A tyrosine on a beta strand, flanked in sequence by an isoleucine and a phenylalanine, marked the site on this PilT domain-containing protein. Around it lay other strands, nonpolar helix faces and loops bearing acidic side chains.

Target sequence: MELLDDPTSEIYFSLASLWEIAIKSSLGKPDFDIDVEALEQGLIQVGCRMLAIELPHILKQAQYPFIHRDPFDRLLMAQAEVENVFFMTADTMILKYQKPYIIDVRSYKN

Starting minibinder, 83 residues: QEEEEEVEAFLESLAGDREFFRVLYRLFARKQFMIRASESPEEARERARAIFNRLERIANARSREEMREEFRKFVRAIRRRRQ

Predicted complex (target, then binder):
């Protein structure tokens, strides 16, 4: 079960991401026809852990310049910063912030 | 052995497993996964790439059997990263 004091990284997903997916699903967006509760349970079952939304995350995102106005993206960046984790993305708008904790996964597609 | 049975049970519990994997791929590719900072930036990039590649293989699988096999590899990679 848990690997105590293991230096191996853990994979997280944010409650904010599930919230965004639930909105897109309720709006009928293509490719988002999914049971969000089942998605959350599946992510946990494969070994990912959920990051809940906490007040420090909310306060941190409010400090960012408005380069990217998507509130979910700003919150995800704030969570990664506050929790001291790397944030994996191919999203070019997020990458424009050039934060050292943001990992550009596009560079490995060559 | 018991891990593989767990994965099979999980796969059966996922009605419409193709859509689950498509959304999972979009989550990863669009900014939805984080790795604890105990790794160097280089190791974090390598692990992120490996996870992305496995999700891409799942999303692009040509058959249900291929998709299930790639998913098993993905679960093993998530749970046993330090191998």
């Amino acid at each position: 079960m848990e690997l105590l004091d293991d230096p191996t990284s853990e994979i997280y997903f944010s409650l904010a991401s599930l919230w965004e997916i639930a909105i897109k699903s309720s709006l009928g967006k293509p490719d988002f026809d999914i049971d969000v509760e089942a998605l959350e349970q599946g992510l946990i079952q494969v070994g990912c852990r959920m990051l809940a939304i906490e007040l420090p995350h909310i306060l941190k995102q409010a400090q960012y310049p408005f380069i990217h106005r998507d509130p979910f993206d700003r919150l995800l960046m704030a969570q990664a910063e506050v929790e001291n984790v790397f944030f994996m993305t191919a999203d070019t708008m997020i990458l424009k912030y050039q934060k050292p904790y943001i990992i550009d996964v596009r560079s490995y597609k060559n | 052995q018991e891990e593989e049975e767990e994965v099979e049970a999980f796969l059966e519990s996922l009605a419409g497993d193709r859509e689950f994997f498509r959304v999972l791929y979009r989550l990863f590719a669009r900014k939805q996964f984080m790795i604890r900072a105990s790794e160097s930036p280089e190791e974090a990039r390598e692990r992120a790439r490996a996870i992305f590649n496995r999700l891409e293989r799942i999303a692009n699988a040509r058959s249900r059997e291929e998709m299930r096999e790639e998913f098993r590899k993905f679960v093993r990679a998530i749970r046993r990263r330090r191998q």

The binder began with four helices and a short strand. Its backbone around that strand paired with the target at E10 and the tyrosine, Y12, on one side, and at N84, F86 and M88 on the other. Its second helix lay against target I21, I34 and L39, its third against target F86 and I103, and its fourth against target V46.

All structures and outcomes here were computed, with each verdict resting on a predicted interface and none on an experiment. Each round was compared with the baseline, the best design up to that point.

In round 1, K31G scored above the starting design. The binder's loop lysine had packed on target F87 and formed salt bridges with target D73 and D91, whereas glycine only grazed the surface around target F87 to A90. The lost contacts do not explain a gain. Glycine may have let the loop adopt a backbone shape that suited the site. K31G entered the baseline.

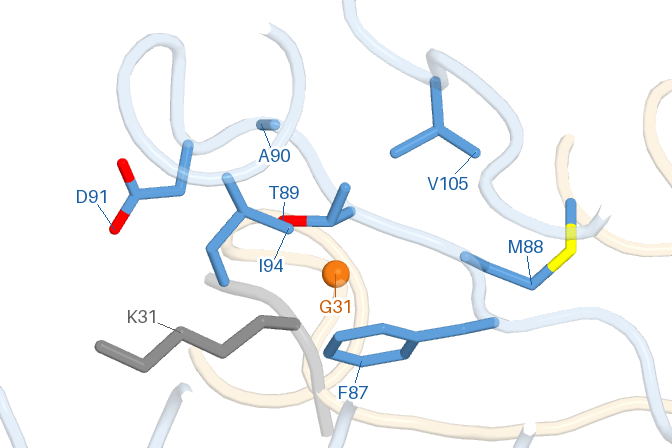
K31G near target F87, A90 and D91, with the old side chain gray, the new one orange and target residues blue. Here and below, any dashes link polar atoms that lie close in one sampled model; only those that persist from model to model count as bonds in the text.

Round 2 combined Q32D, R36Y, S38R and P41L, and was favored by the calculation. The pose shifted. Binder D32 formed a salt bridge with target K24, R38 hydrogen-bonded to the backbone of target E83, and L41 reached target I103 as well as F86. At binder position 36, arginine had touched target E10, Y12 and V85. Tyrosine packed among target Y12, S14, L51, A80, V85 and F87 and hydrogen-bonded to the backbone of target L76. A ring with a polar tip plausibly suited this largely nonpolar pocket, although the round could not apportion credit. All four substitutions were kept.

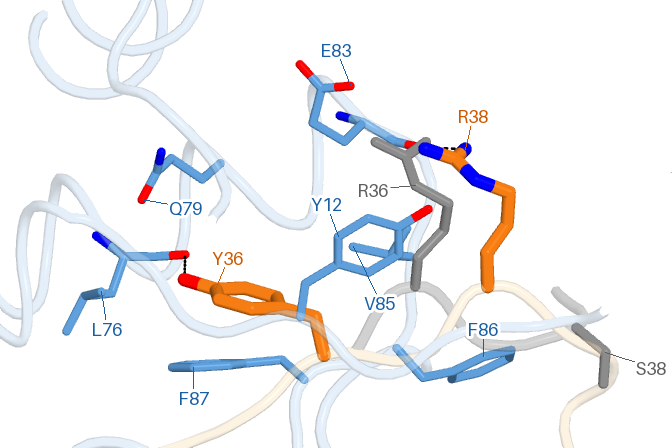
R36Y and S38R near target Y12, L76, E83 and V85, with the old binder laid onto the new pose.

V23Q, A37E, A44M and R47Y, tested in round 3, scored far below the baseline. The variant could not be placed reliably on the target, so its contacts were unknown. The original residues had rested on target I34, M88, F86 and I11, respectively. Polar groups at the first two sites or extra bulk at the others could have disrupted that nonpolar packing.

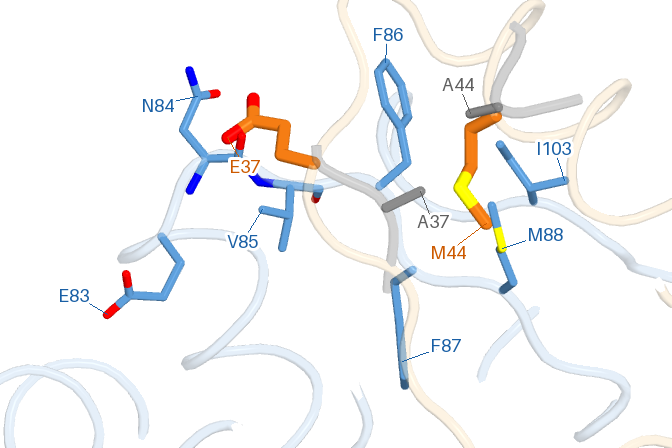
A37E and A44M near target F86 and M88, with the variant laid onto the earlier design's pose.

Round 4 paired S40Y with R47V and was disfavored. Tyrosine, like the serine before it, scarcely reached target F86. Valine packed on target M88 in place of arginine's partner, target I11, and binder L41 lost target I103. A short, branched side chain may have served the third helix less well than a long, flexible one, but neither substitution was tested alone.

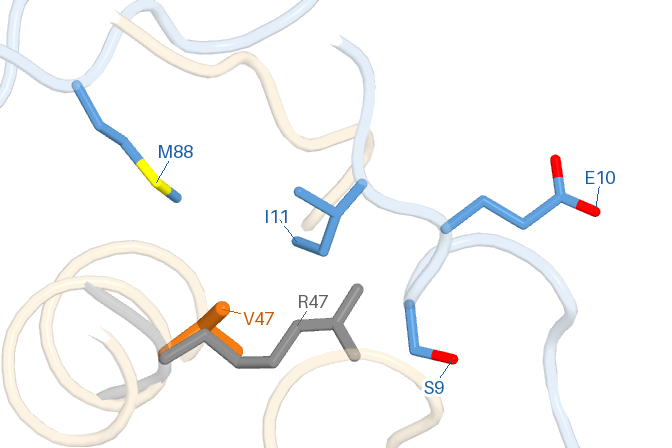
R47V beside target I11 and M88.

In round 5, R26M, Y36A, L41I and A44Y together were expected to hurt greatly. Alanine at binder position 36 retained only target V85, leaving the pocket vacant. Binder M26 traded a hydrogen bond to the backbone of target D31 for packing on target F32, while I41 and Y44 both touched target F86 and I103. Losing the ring at 36 was the likeliest cause, though not an isolated one.

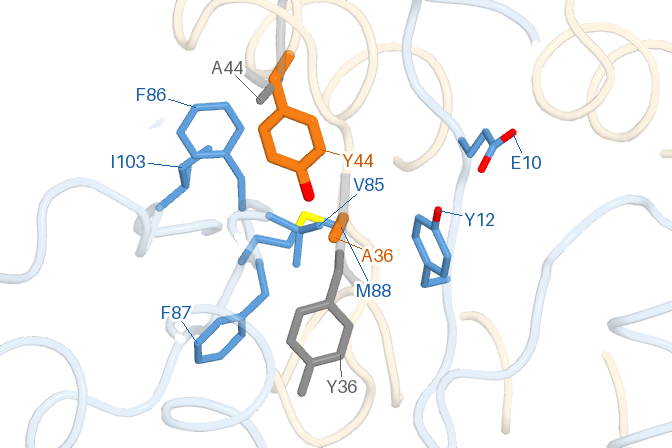
Y36A and A44Y near target Y12, V85, F86 and I103.

Round 6 made the single reversion Y36R, which scored below the baseline. The pose shifted, and arginine bonded to the backbones of target E10 and E83 while packing only on target V85. The contacts with target L51, A80 and F87 disappeared. This comparison isolated the advantage of tyrosine, and suggested that a flexible, charged side chain was a poor replacement for a ring in that pocket.

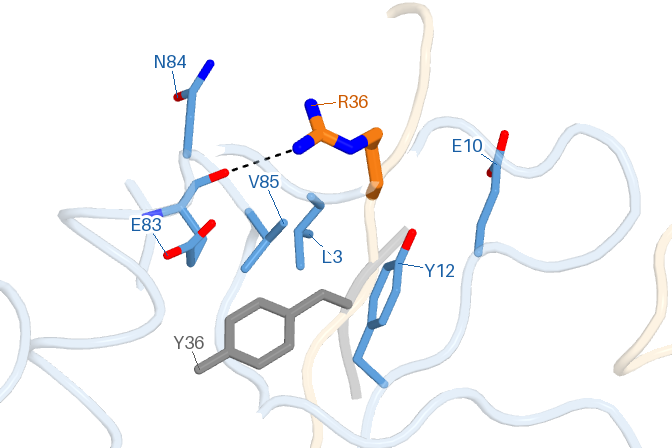
Y36R near target E10, Y12, E83 and V85, with the old binder laid onto the new pose.

The calculation disfavored F28V with I78M in round 7. Binder F28 had packed on target V105, which the smaller valine hardly reached. Methionine at 78 kept target I11, V46 and C48 but lost G47, and binder R79 lost its hydrogen bond to the backbone of target V46. Both substitutions preserved nonpolar character, so size and shape probably mattered.

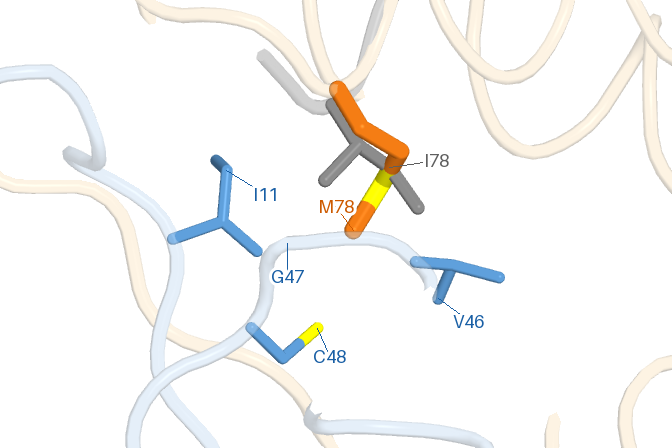
I78M beside target I11, V46, G47 and C48.

E39H, in round 8, scored level with the baseline and was not kept. The binder's loop glutamate had made only glancing contact with the target. Histidine packed on target E10, but binder R47 lost target I11, so the gain and loss may have offset each other.

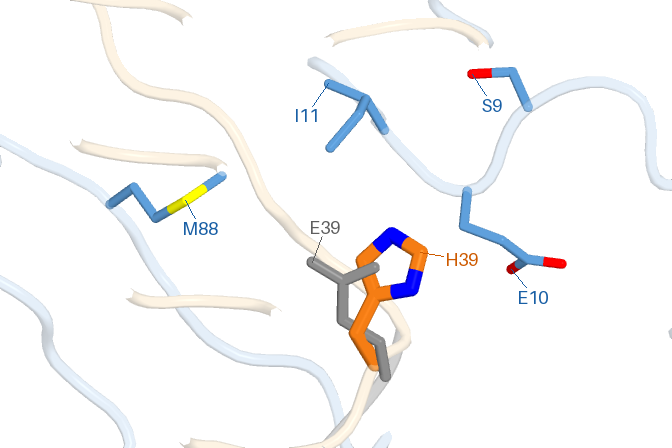
E39H near target S9, E10 and I11.

Round 9 tried E39Y, which was likewise neutral in the calculation. Tyrosine packed on target E10 and I11, and binder R47 again lost target I11. A ring at this position seemed to replace a neighbor's contact without improving the interface. E39 stayed.

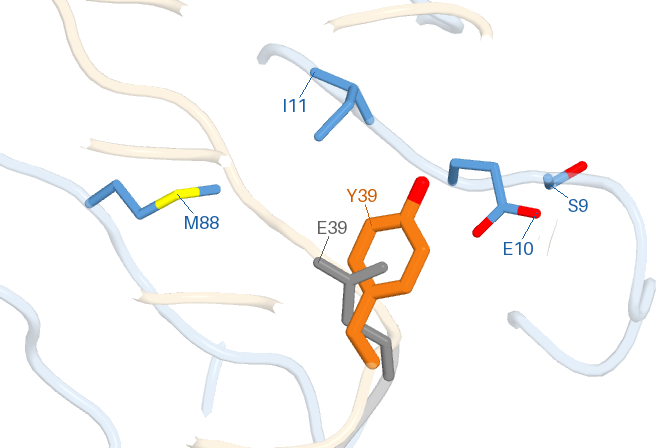
E39Y near target E10, I11 and M88.

F28L, Y36L, I51L and F52Y made up round 10 and were strongly disfavored. Binder L51 and Y52 kept the partners of the residues they replaced, but L28 largely withdrew from target V105. Leucine at 36 still touched target Y12, A80 and V85, yet missed S14, L51, F87 and the hydrogen bond to L76. The contacts suggested that a nonpolar side chain also needed enough reach to fill this pocket.

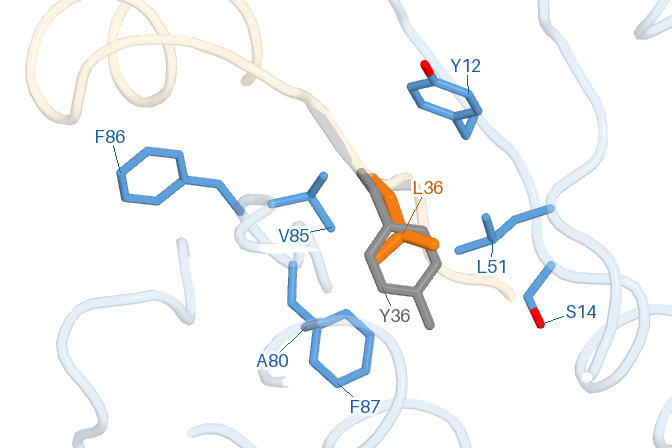
Y36L among target Y12, L51, A80, V85 and F87.

Round 11 introduced M34F, A48W, F52V and R79K, and scored far below the baseline. Binder F34 added target I94 to its partners, and W48 spread from target M88 to V105 and Y108. However, binder V52 lost target V105 and R106, and K79 lacked arginine's hydrogen bonds to the backbone of target Q45 and V46. The pose moved, and the salt bridge to target K24 broke. The larger rings may have gained their contacts by displacing the rest of the binder.

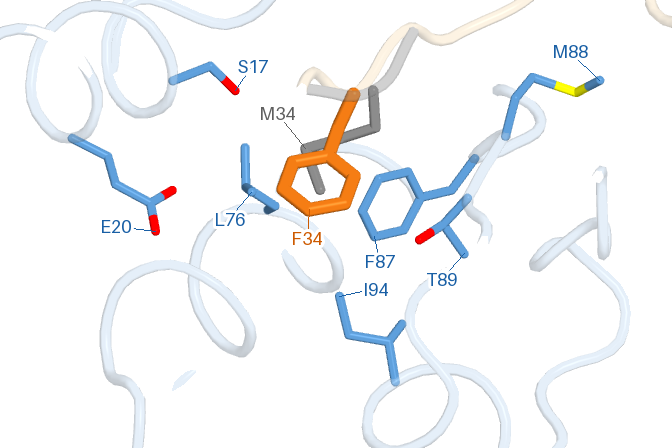
M34F near target L76, F87, T89 and I94.

In round 12, A29N, G31V, R47K and R79F were heavily disfavored as a group. No dependable bound arrangement emerged. Valine could have strained a loop shape available to glycine, and phenylalanine could not supply the side-chain hydrogen bonds of binder R79. Without a reliable structure, these explanations remained conjecture.

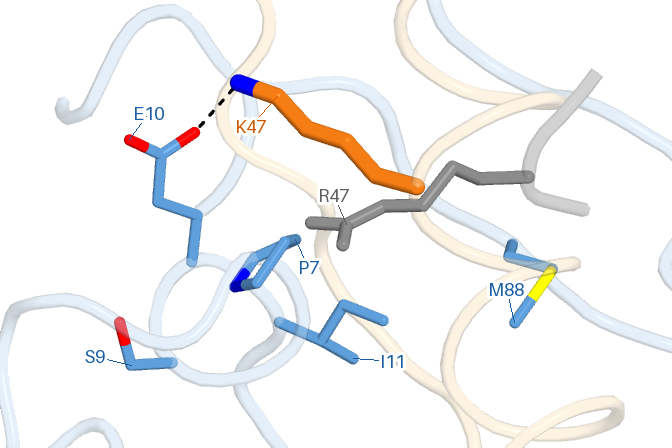
R47K near target S9, E10 and I11.

D32K, Y36F, S40E and F74L, in round 13, were expected to hurt. Lysine at binder position 32 put a positive charge beside target K24, where aspartate had made a salt bridge. Binder F36 filled the pocket but had no hydroxyl to bond to the backbone of target L76. Binder L74 lost target V46, while E40 stayed at the margin. Charge repulsion, the missing hydrogen bond and reduced packing could each have contributed.

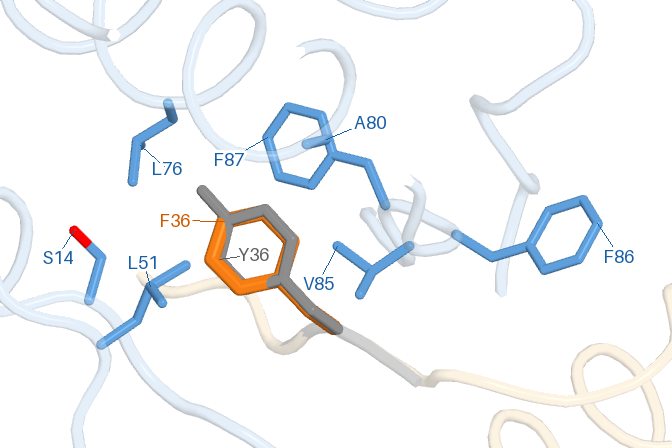
Y36F among target L51, L76, A80 and F87.

Round 14 joined I35L with R47K and scored above the baseline. Leucine preserved the binder strand's packing on target I11 and M88 and its backbone bond to M88, while also reaching target F13. Moving the side-chain branch outward may have improved the fit. Lysine packed on target I11 as arginine had, and binder F20 gained target I34. Both substitutions were carried forward, with their separate contributions unresolved.

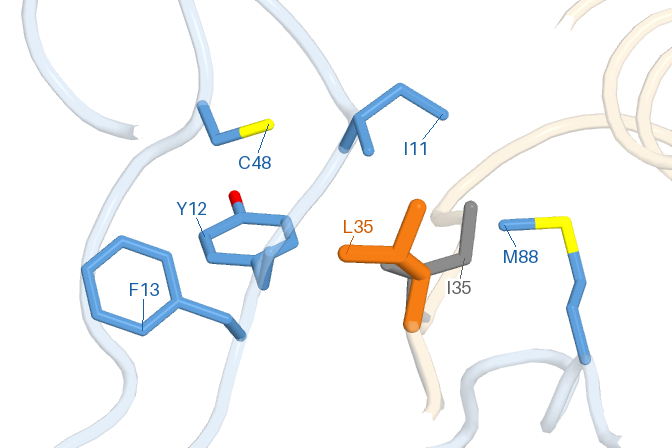
I35L beside target I11, F13 and M88.

In round 15, E39W with L41G scored below this new baseline. Tryptophan exchanged target E10 for I11, F86 and M88, but glycine gave up leucine's packing on target F86 and I103. Binder L35 also lost target F13. Glycine may have both exposed a nonpolar patch and loosened the start of the third helix, though the tryptophan could have shared the blame.

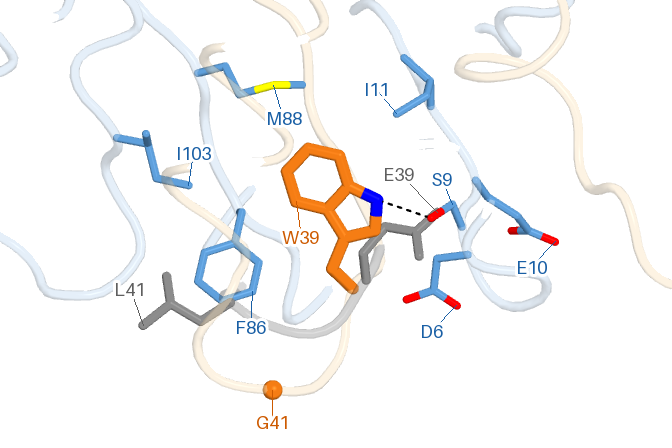
E39W and L41G near target I11, F86, M88 and I103.

L27K, F28W, E39A and R81K were disfavored in round 16. Lysine at binder position 27 kept target I34 but lost F32, placing a charged residue on a nonpolar patch. Binder W28 touched only target V105, as phenylalanine had, while A39 and K81 lost their packing on target E10 and P7, respectively. Several modest losses may have added up.

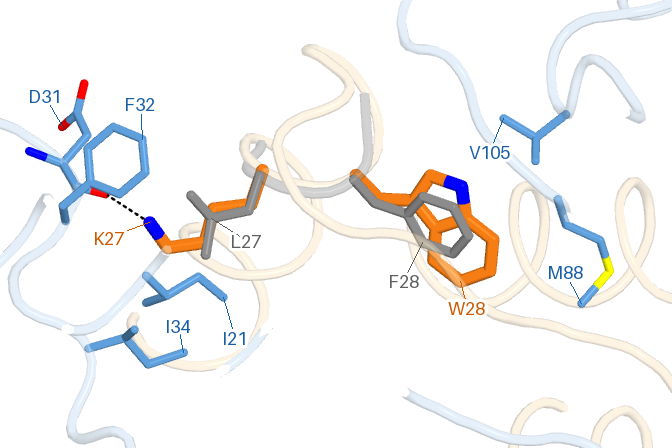
L27K and F28W near target F32, I34 and V105.

Round 17 brought together E12R, F33L, A37L and I78V, which scored far below the baseline. Binder position 12 made no lasting contact before or after. Binder L33 lost the firm packing of phenylalanine on target F13 and L43, and V78 kept target I11 but lost V46, G47 and C48. Binder L37 added target I11, but this apparently could not make up for the smaller side chains at 33 and 78.

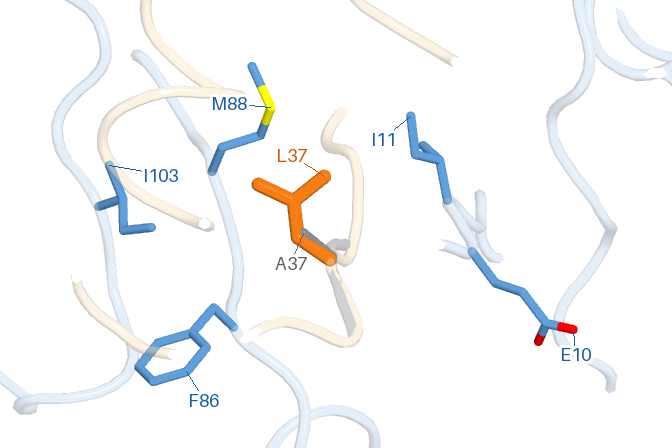
A37L near target I11, F86 and M88.

In round 18, L27I with R79N scored about level with the baseline and was not adopted. Isoleucine kept target F32 while losing I34. Asparagine kept the hydrogen bond to the backbone of target V46 while losing the one to Q45. Each retained part of its predecessor's role, which may have been sufficient.

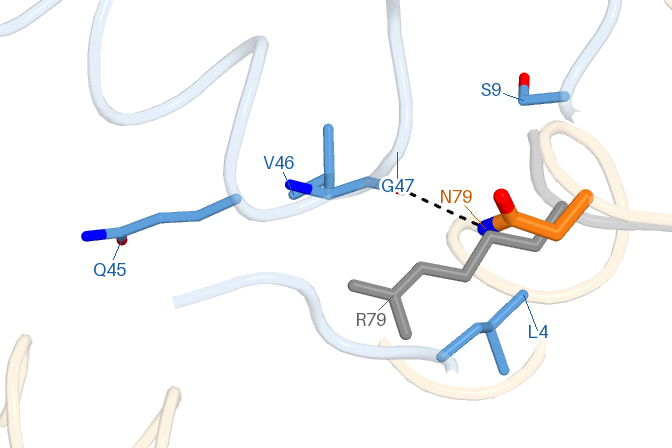
R79N beside target Q45, V46 and G47.

The best design was therefore the one from round 14, carrying K31G, Q32D, I35L, R36Y, S38R, P41L and R47K. It scored far above the starting design, and its interface was predicted with confidence.

Final binder sequence: QEEEEEVEAFLESLAGDREFFRVLYRLFARGDFMLYARESLEEAREKARAIFNRLERIANARSREEMREEFRKFVRAIRRRRQ

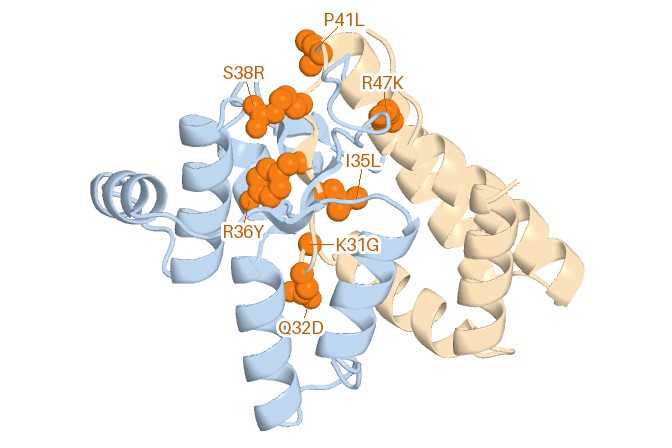
The final complex, with the target pale blue, the binder pale orange and side chains that differ from the start shown as orange spheres.

For this target, the predictions favored a binder strand paired with the target backbone at E10, Y12, F86 and M88. The clearest side-chain preferences, each supported by a single substitution, were glycine over lysine at binder position 31 and tyrosine over arginine at 36. That tyrosine filled the pocket lined by target Y12, L51, A80, V85 and F87 and bonded to the backbone of L76.

The remaining preferences were inferred from grouped substitutions. The favored binder had an acidic residue at 32 facing target K24, an aromatic ring at 33 against target F13 and L43, and leucine at 35 against target I11, F13 and M88. Nonpolar binder residues covered target F32 and I34 from position 27, F86 and I103 from 41, V105 from 28 and 52, and V46 to C48 from 78. Hydrogen-bond donors at binder positions 38 and 79 met the target backbone, while position 39 tolerated histidine or tyrosine without benefit.

The calculation generally disfavored designs that shrank these nonpolar side chains, placed charge on the nonpolar patches or a positive group beside target K24, or enlarged the binder's closely packed alanines at 37, 44 and 48.